The target is a putative MobA-like protein from Beggiatoa: MHITGILLAAGQSQRFGSPKLRHILPQQQLPLILASAQILQPWVKQLLVVVRPDDIELQRLLTIAGYTYVICEASTLGMGHSLACGVQASATADAWLVALADMPFIQAQTIQRLVTHLENGVALVAPYYRGKRGHPVGFAHQFYTPLSQLTGDSGARAIIEAHITTLLPLHGDDKGILQDIDTIDDLPPA

The starting binder is a 122-residue nanobody: QVQLVESGGGSVQPGGSLRLSCVVSGYTSGIHGRGWFRQVPGKGLEWVSGIIWSDGSTYYADSVKGRFTISQDNAKNTVYLQMNSLKPEDTAMYYCAAFIREEYYNIIRAYWGKGTQVTVSS

Predicted complex (target, then binder):
């Protein structure tokens, strides 16, 4: 089965005060984007990082680190456009694992569980921590059309809600599925 | 379609030198970047050096800076890695990579060679 990871990295870092995705995480000694990418990369056949066209330094970092990326011209129009870019660029995938570039704390076991369920034919799967849905979210190929047509600033939320009875919740103890880095105060201590 | 072929690996004593070559073929658009990576069995892939197509800028991992030199010959579609002052820690499988803009969807895709072994031992 060909599962493509899509790592959404086209957002702006205004509340962080500096280029968030290139900020070095003290524990991992890696830029935030690379810490997030390395969690996913071993579990997917391909990983596509979706970036905005003006973020030249992020594109350079991804090249140096050996990642494939998609330059999404429409990404400034919202996260829906960024996700559509990634899905359109991987139309032959059997499933997608959709992740956010600012979530570096997700456990490898969570990714493994999501991938295992997609490989067993689950159409829509997401991890849960204490009753809250987190990231990444897995989509089988039947979601190609609605994912590839996303617009606006909402991600896949409406698609997930429209198919909530199909969603397989994976309950577990990984709080990292809810932990994003949005401000500098979100960084762990050195 | 796109193929990368490394050569120049081998065995050398500590302090020695090797020059790796990588020929890139089968592409129809310009190469966005080229680089060298290495991997010790059981460990993750480590970036070594890169060249950016647009301005020719070169970059090196701290572990090889001052010892390794990346260069390219665009007429031969070849990227080189001159490795001097080799250490046992440099023993690894070395992979060439090319980053190519695909015609559709603005993908900059990484393409990889099969690797060439470098062994530094007494």
């Amino acid at each position: 089965m060909h599962i493509t990871g899509i790592l959404l990295a086209a957002g702006q870092s205004q509340r962080f005060g500096s280029p968030k995705l290139r900020h070095i995480l003290p524990q991992q000694q890696l830029p935030l984007i690379l810490a997030s990418a390395q969690i996913l990369q071993p579990w997917v056949k391909q990983l596509l990082v979706v970036v905005r066209p003006d973020d030249i330094e992020l594109q350079r970092l991804l090249t140096i680190a050996g990642y494939t990326y998609v330059i999404c011209e429409a990404s400034t129009l919202g996260m829906g456009h960024s996700l559509a870019c990634g899905v359109q660029a991987s139309a032959t995938a059997d499933a997608w694992l959709v992740a956010l570039a600012d979530m570096p704390f997700i456990q490898a076991q969570t990714i493994q569980r999501l991938v295992t369920h997609l490989e067993n034919g689950v159409a829509l799967v997401a991890p849960y921590y204490r009753g809250k849905r987190g990231h990444p979210v897995g989509f089988a190929h039947q979601f190609y059309t609605p994912l590839s047509q996303l617009t606006g600033d909402s991600g896949a939320r409406a698609i997930i809600e429209a198919h909530i009875t199909t969603l397989l919740p994976l309950h577990g103890d990984d709080k990292g599925i809810l932990q994003d880095i949005d401000t500098i105060d979100d960084l762990p201590p050195a | 379609q796109v193929q990368l072929v490394e050569s120049g690996g081998g065995s050398v004593q500590p302090g020695g030198s090797l020059r790796l070559s990588c020929v890139v073929s089968g592409y129809t658009s310009g190469i966005h970047g080229r680089g060298w990576f290495r991997q010790v069995p059981g460990k993750g892939l480590e970036w070594v050096s890169g060249i950016i197509w647009s301005d020719g800028s070169t970059y090196y991992a701290d572990s090889v800076k001052g010892r390794f030199t990346i260069s390219q010959d665009n007429a031969k579609n070849t990227v080189y890695l001159q490795m001097n002052s080799l250490k046992p820690e440099d023993t690894a499988m070395y992979y060439c990579a090319a980053f190519i803009r695909e015609e559709y969807y603005n993908i900059i895709r990484a393409y990889w060679g099969k690797g060439t072994q470098v062994t530094v031992s007494s």

Residues are numbered sequentially along each chain, not by an antibody scheme. The site runs from a target helix (R60, T63, I64, A65) through a loop (G66 to T68) into a strand (Y69 to I71), with Q46 and A89 alongside. The binder's CDR3 pairs backbone to backbone with that strand, while framework residues F37 and W47 rest against the helix. All structures and rankings here are computed predictions, not measurements. Each variant carries swaps in the binder and is compared with the incumbent, the best design so far.

Variant 1 changes CDR3: F to D at position 99, Y to F at 105 and I to V at 108. F99 lies against target T63 and G66, Y105 against Q88 and A89, and I108 along Y69 and I71. It ranks far lower, and no reliable binding mode emerges. Burying a charge at 99 may be costly, though no swap is tested alone.

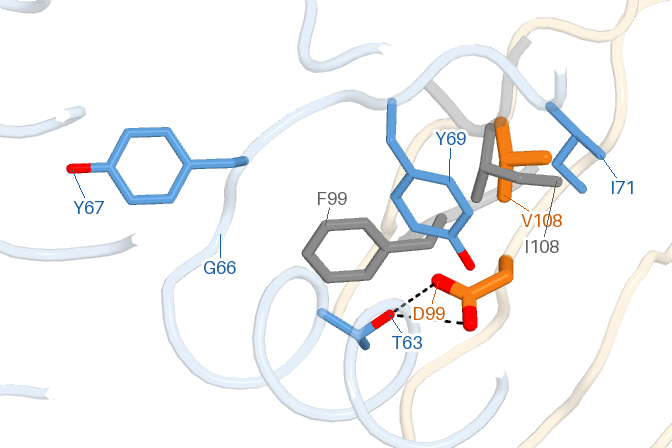
I to V at 108 and F to D at 99 near target T63, G66 and Y69, with old side chains gray, new ones orange and target residues blue. These views use one predicted model apiece and draw its polar contacts as dashes; the text follows the consensus of the predictions, so the two can differ.

Variant 2 swaps H to Y at position 32, Y to L at 59, Y to S at 105 and R to F at 109. H32 hydrogen-bonds to target Y69 and R109 to Q46, while Y59 touches R60 and Y105 touches Q88 and A89. The result ranks far below the incumbent. Its placement is uncertain, but phenylalanine cannot supply the arginine's hydrogen bond, which may contribute.

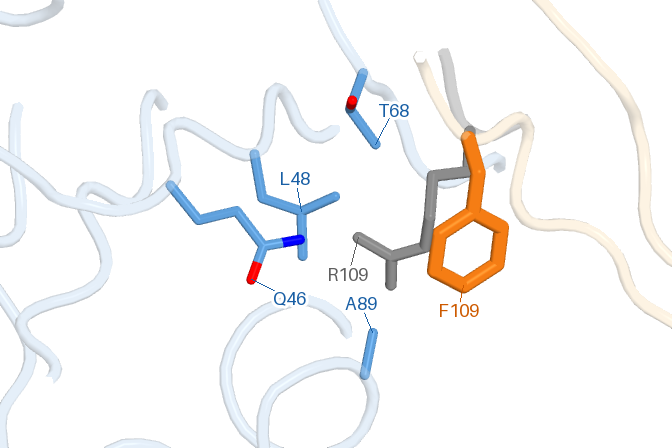
R to F at 109, with target Q46, L48 and T68.

Variant 3 swaps S to D at position 57, F to N at 99 and I to W at 107. S57, in CDR2, has no steady partner; F99 meets target T63 and G66, and I107 meets A89. This design ranks higher and becomes the incumbent. D57 forms a salt bridge with target R60, N99 hydrogen-bonds to the Y67 backbone, and W107 spreads over Q46, L48, T68, V70 and A89. Binder I52 also settles onto the helix, although H32 loses its hydrogen bond. The new polar pairings plausibly help.

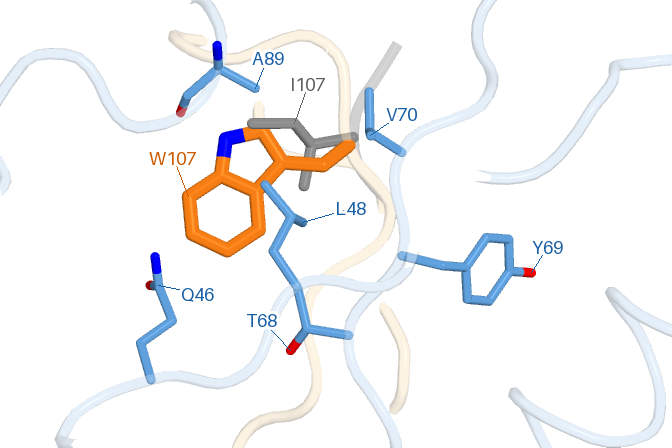
I to W at 107, with target Q46, L48, V70 and A89.

Variant 4 swaps I to M at position 51, N to Q at 99 and I to V at 108. I51 has no steady contact, N99 bonds to the target's Y67 backbone, and I108 covers Y69 and I71. It ranks far lower. Q99 keeps T63 but misses the backbone bond, V108 no longer reaches I71, and binder D57 loses its salt bridge. The missing polar links may explain the drop.

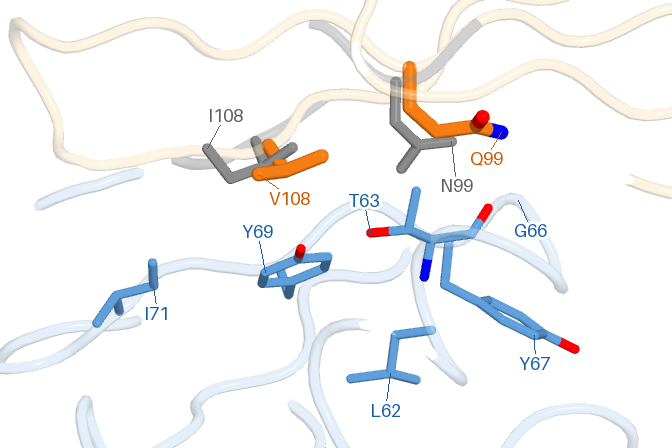
I to V at 108 and N to Q at 99, with target T63, Y67, Y69 and I71.

Variant 5 swaps Y to D at position 59, N to S at 99, W to F at 107 and I to L at 108. Y59 hydrogen-bonds to target R60 and covers I64, N99 bonds to Y67, W107 spans L48 to A89, and I108 pairs with Y69. The ranking falls steeply. With no dependable model of the complex, the cause stays unresolved.

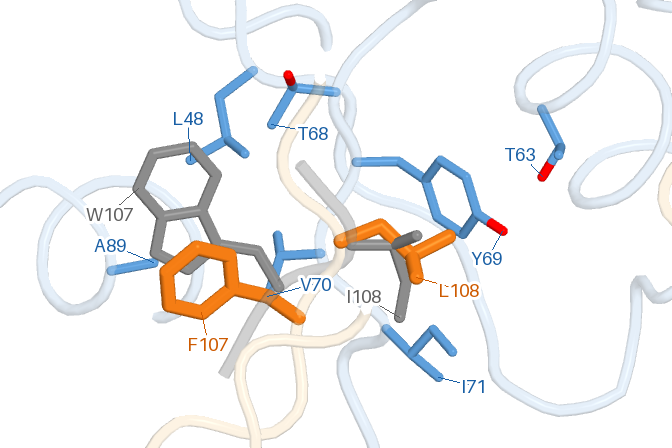
W to F at 107 and I to L at 108, laid onto the earlier pose near target L48, Y69 and A89.

Variant 6 makes one swap, W to I at position 107, where the tryptophan touches target Q46, L48, T68, V70 and A89. It ranks far higher and takes over as incumbent. I107 contacts only V70 and A89, but binder R109 regains its hydrogen bond to Q46, and Y105 returns to A89. The bulky ring probably crowded its neighbors despite its wider reach. Variant 3's gain therefore appears to come from the swaps at 57 and 99, which both remain.

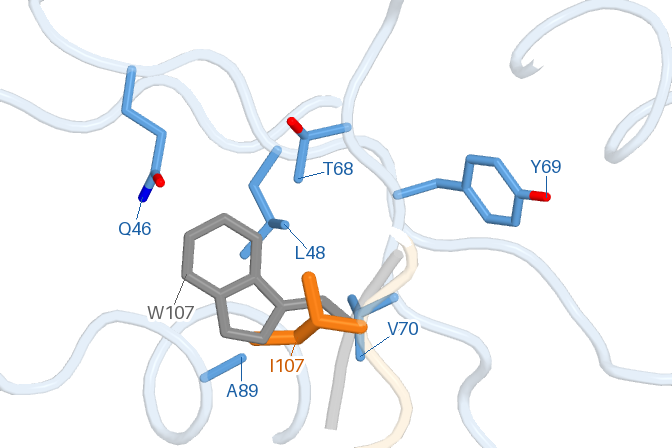
W to I at 107, with target Q46, V70 and A89.

Variant 7 swaps D to E at position 55, N to P at 99 and R to Y at 109. D55 forms a salt bridge with target R60, N99 bonds to the Y67 backbone, and R109 to Q46. It ranks far lower, with no trustworthy pose. Each swap disturbs a polar link, and proline may also distort the base of CDR3.

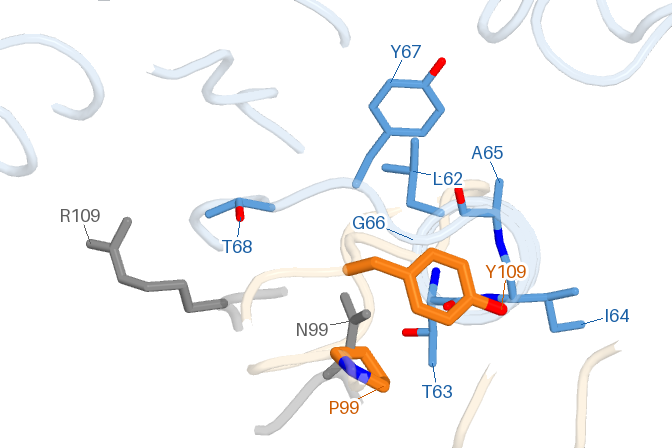
N to P at 99 and R to Y at 109, laid onto the earlier pose near target T63, Y67 and T68.

Variant 8 swaps S to E at position 54, D to Y at 55, R to D at 101 and N to M at 106. S54 grazes target R60, which D55 pairs with; R101 grazes I71, which N106 holds through its backbone. The design lands far below the incumbent. M106 preserves the backbone pairing, but the other new residues find no steady partner. Losing the D55 salt bridge is a likely cost.

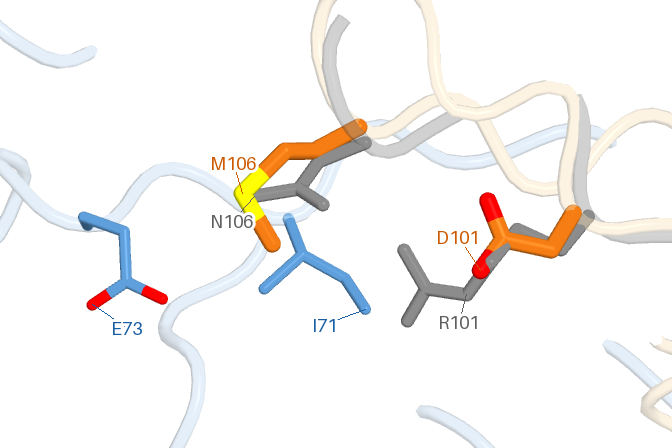
N to M at 106 and R to D at 101, with target I71 and E73.

Variant 9 swaps H to R at position 32, N to A at 99, I to V at 108 and A to P at 110. H32 brushes target T63 and Y69, N99 contacts T63 and Y67, I108 pairs with Y69, and A110 touches G66 and bonds to T68. It ranks higher, and all four swaps pass into the new incumbent. R32 stays marginal, A99 keeps T63, V108 keeps Y69, and P110 rests on G66 and T68. Hydrogen bonds at 99 and 110 disappear, so contacts do not explain the gain; proline may stiffen CDR3 in a suitable shape.

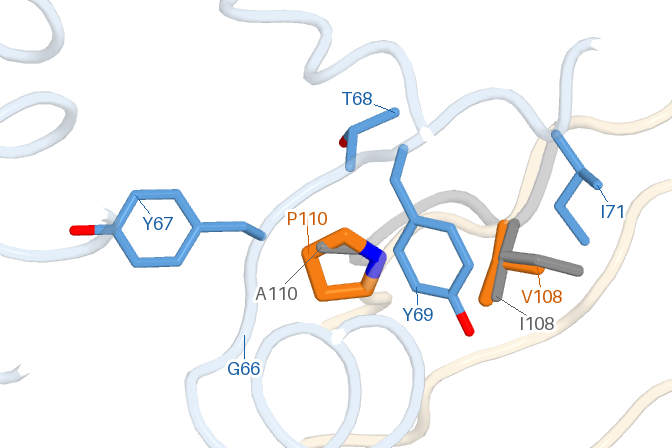
I to V at 108 and A to P at 110, with target G66, T68 and Y69.

Variant 10 swaps I to L at position 52, D to S at 57, V to T at 108 and P to D at 110. I52 leans on target R60 and I64, D57 pairs with R60, V108 with Y69, and P110 covers G66 and T68. It ranks far lower and cannot be placed with confidence. Removing a salt bridge while making nonpolar contacts polar could account for this.

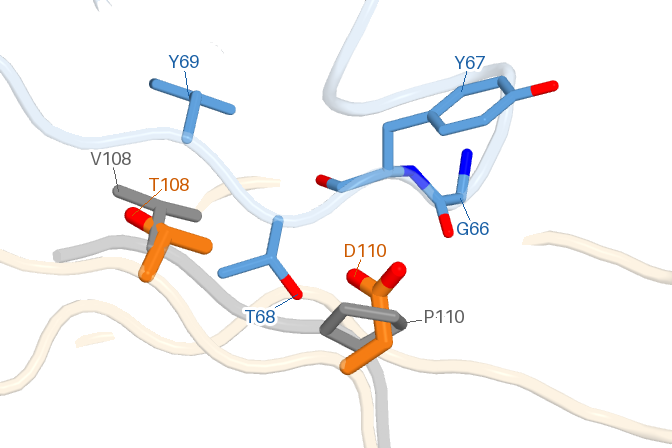
V to T at 108 and P to D at 110, laid onto the earlier pose near target G66, T68 and Y69.

Variant 11 swaps D to S at position 57, I to F at 107 and V to I at 108. Their target partners are R60, A89 and Y69, respectively. This one ranks lower. S57 reduces the salt bridge to a hydrogen bond, F107 shifts to L48 and T68, and I108 adds I71. Binder R109 loses Q46, as it did beside W107, again suggesting that a ring at 107 crowds it.

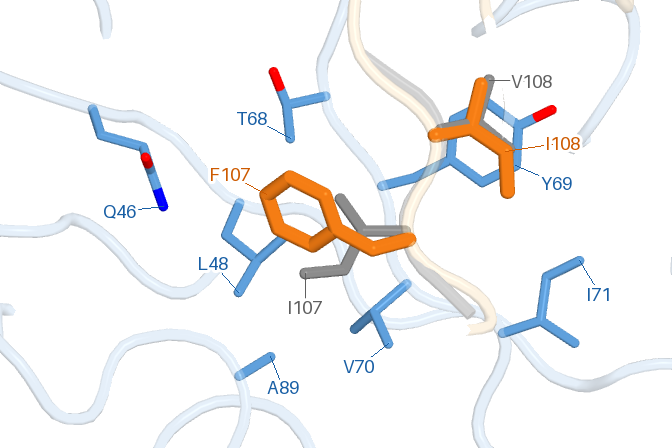
I to F at 107 and V to I at 108, with target L48, T68, Y69 and I71.

Variant 12 swaps I to L at position 51, D to S at 57 and I to P at 107. I51 skims target I64, D57 pairs with R60, and I107 touches A89. The incumbent stays, as the variant ranks lower. S57 offers R60 only a hydrogen bond, P107 moves to V70, and binder N106 loses its pairing with I71. Proline probably bends the backbone away from the target strand.

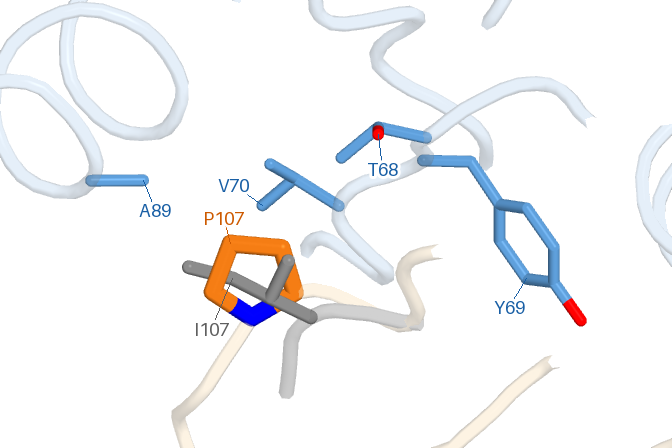
I to P at 107, with target Y69, V70 and A89.

Variant 13 swaps D to E at position 55, D to I at 57 and A to Y at 99. Both aspartates pair with target R60, and A99 touches T63. It ranks far lower. Y99 gains hydrogen bonds to the T63 and G66 backbone, but neither E55 nor I57 holds R60. The lost salt bridges likely outweigh that gain, and retaining the charge at 55 does not preserve its contact here.

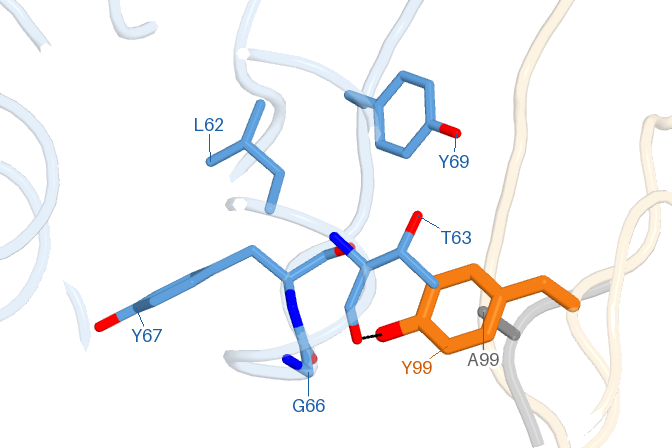
A to Y at 99, with target T63, G66 and Y67.

Variant 14 swaps W to R at position 53, a CDR2 residue with no steady target contact. The ranking is about unchanged, and the incumbent is kept. R53 finds no partner either, consistent with a position outside the interface.

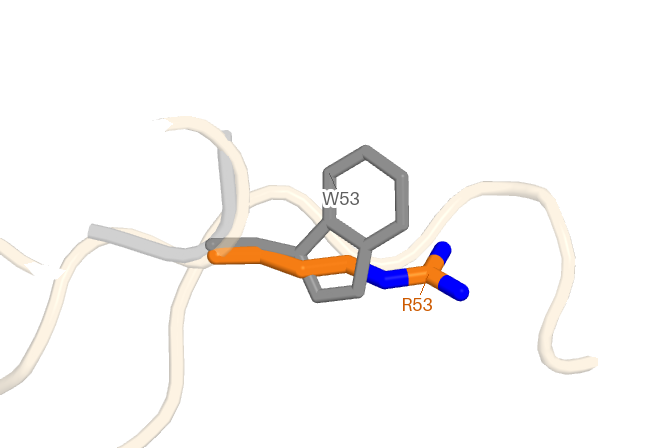
W to R at 53, with no target residue close enough to draw.

Variant 15 swaps R to N at position 32, G to L at 50 and A to S at 99. R32 grazes target T63, G50 grazes I64, and A99 rests on T63. It falls far below the incumbent. N32 and S99 make only faint contact, while L50 presses on T63 and I64. Binder W47 loses its bond to the I64 backbone and I52 leaves I64, suggesting that leucine wedges them off.

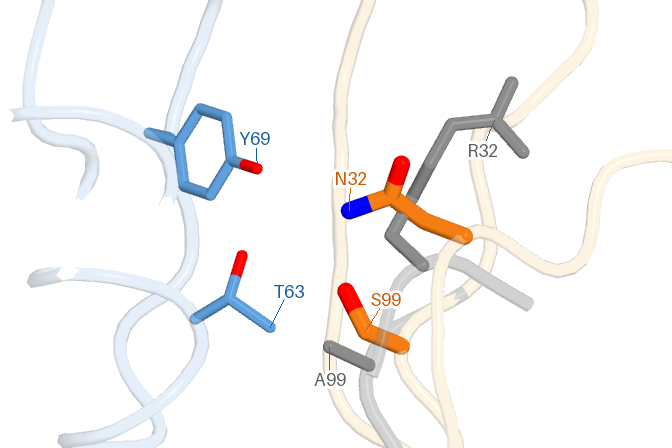
R to N at 32 and A to S at 99, with target T63 and Y69.

Variant 16 swaps Y to R at position 59, R to H at 109 and P to F at 110. Y59 hydrogen-bonds to target R60, R109 to Q46, and P110 lies over G66 and T68. It ranks far lower. R59 touches L61 and I64 instead of bonding to R60, H109 keeps only T68, and F110 extends to T63 and Y67 as binder A99 loses T63. Like charges near R60 and crowding at 110 are plausible causes.

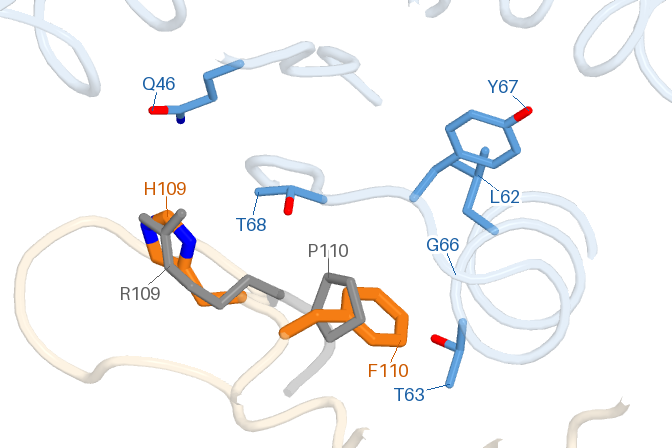
P to F at 110 and R to H at 109, with target Q46, T63, G66 and T68.

Variant 17 swaps G to H at position 33, G to Y at 50 and I to E at 52. The glycines skim target T63 and I64, respectively, and I52 touches R60 and I64. The design ranks far lower. H33 meets T63, Y50 hydrogen-bonds to R60, and E52 forms a salt bridge with it. However, binder D55 loses R60, W47 loses its backbone bond, and F37 leaves A65. The added bulk seems to displace established contacts.

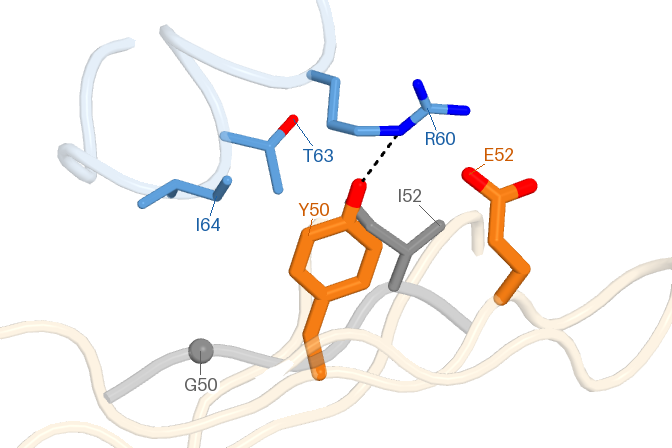
I to E at 52 and G to Y at 50, with target R60, T63 and I64.

Variant 9 is the best design overall and ranks far higher than the start, with a confidently predicted interface. It differs from the start by R32, D57, A99, V108 and P110.

Its sequence is: QVQLVESGGGSVQPGGSLRLSCVVSGYTSGIRGRGWFRQVPGKGLEWVSGIIWSDGDTYYADSVKGRFTISQDNAKNTVYLQMNSLKPEDTAMYYCAAAIREEYYNIVRPYWGKGTQVTVSS

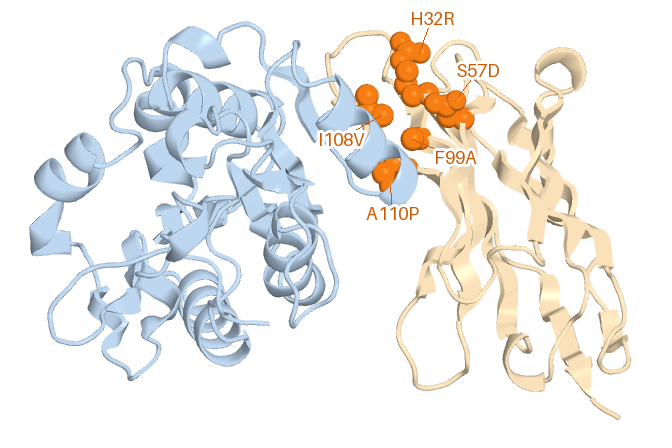
The whole final complex, with the target pale blue, the binder pale orange and side chains that differ from the start as orange spheres.

The predictions favor a binder that meets target R60 with aspartates at 55 and 57 and a hydrogen bond from Y59. Binder F37, W47 and I52 supply nonpolar cover for target I64 and A65, with glycine at 50 apparently leaving them room. In CDR3, positions 106 and 108 pair with the backbone of target I71 and Y69, and R109 reaches Q46. The preferred design places alanine at 99 against T63, valine at 108 against Y69 and proline at 110 over the loop, although these arrive together and share the credit. The clearest single preference is isoleucine over tryptophan at 107, beside target A89. Variants with rings or proline at 107, bulk at 50, or replacements for the aspartates or R109 tend to rank lower, mostly alongside other swaps. Extra contacts are best avoided when they displace the predicted salt bridges, hydrogen bonds or strand pairing.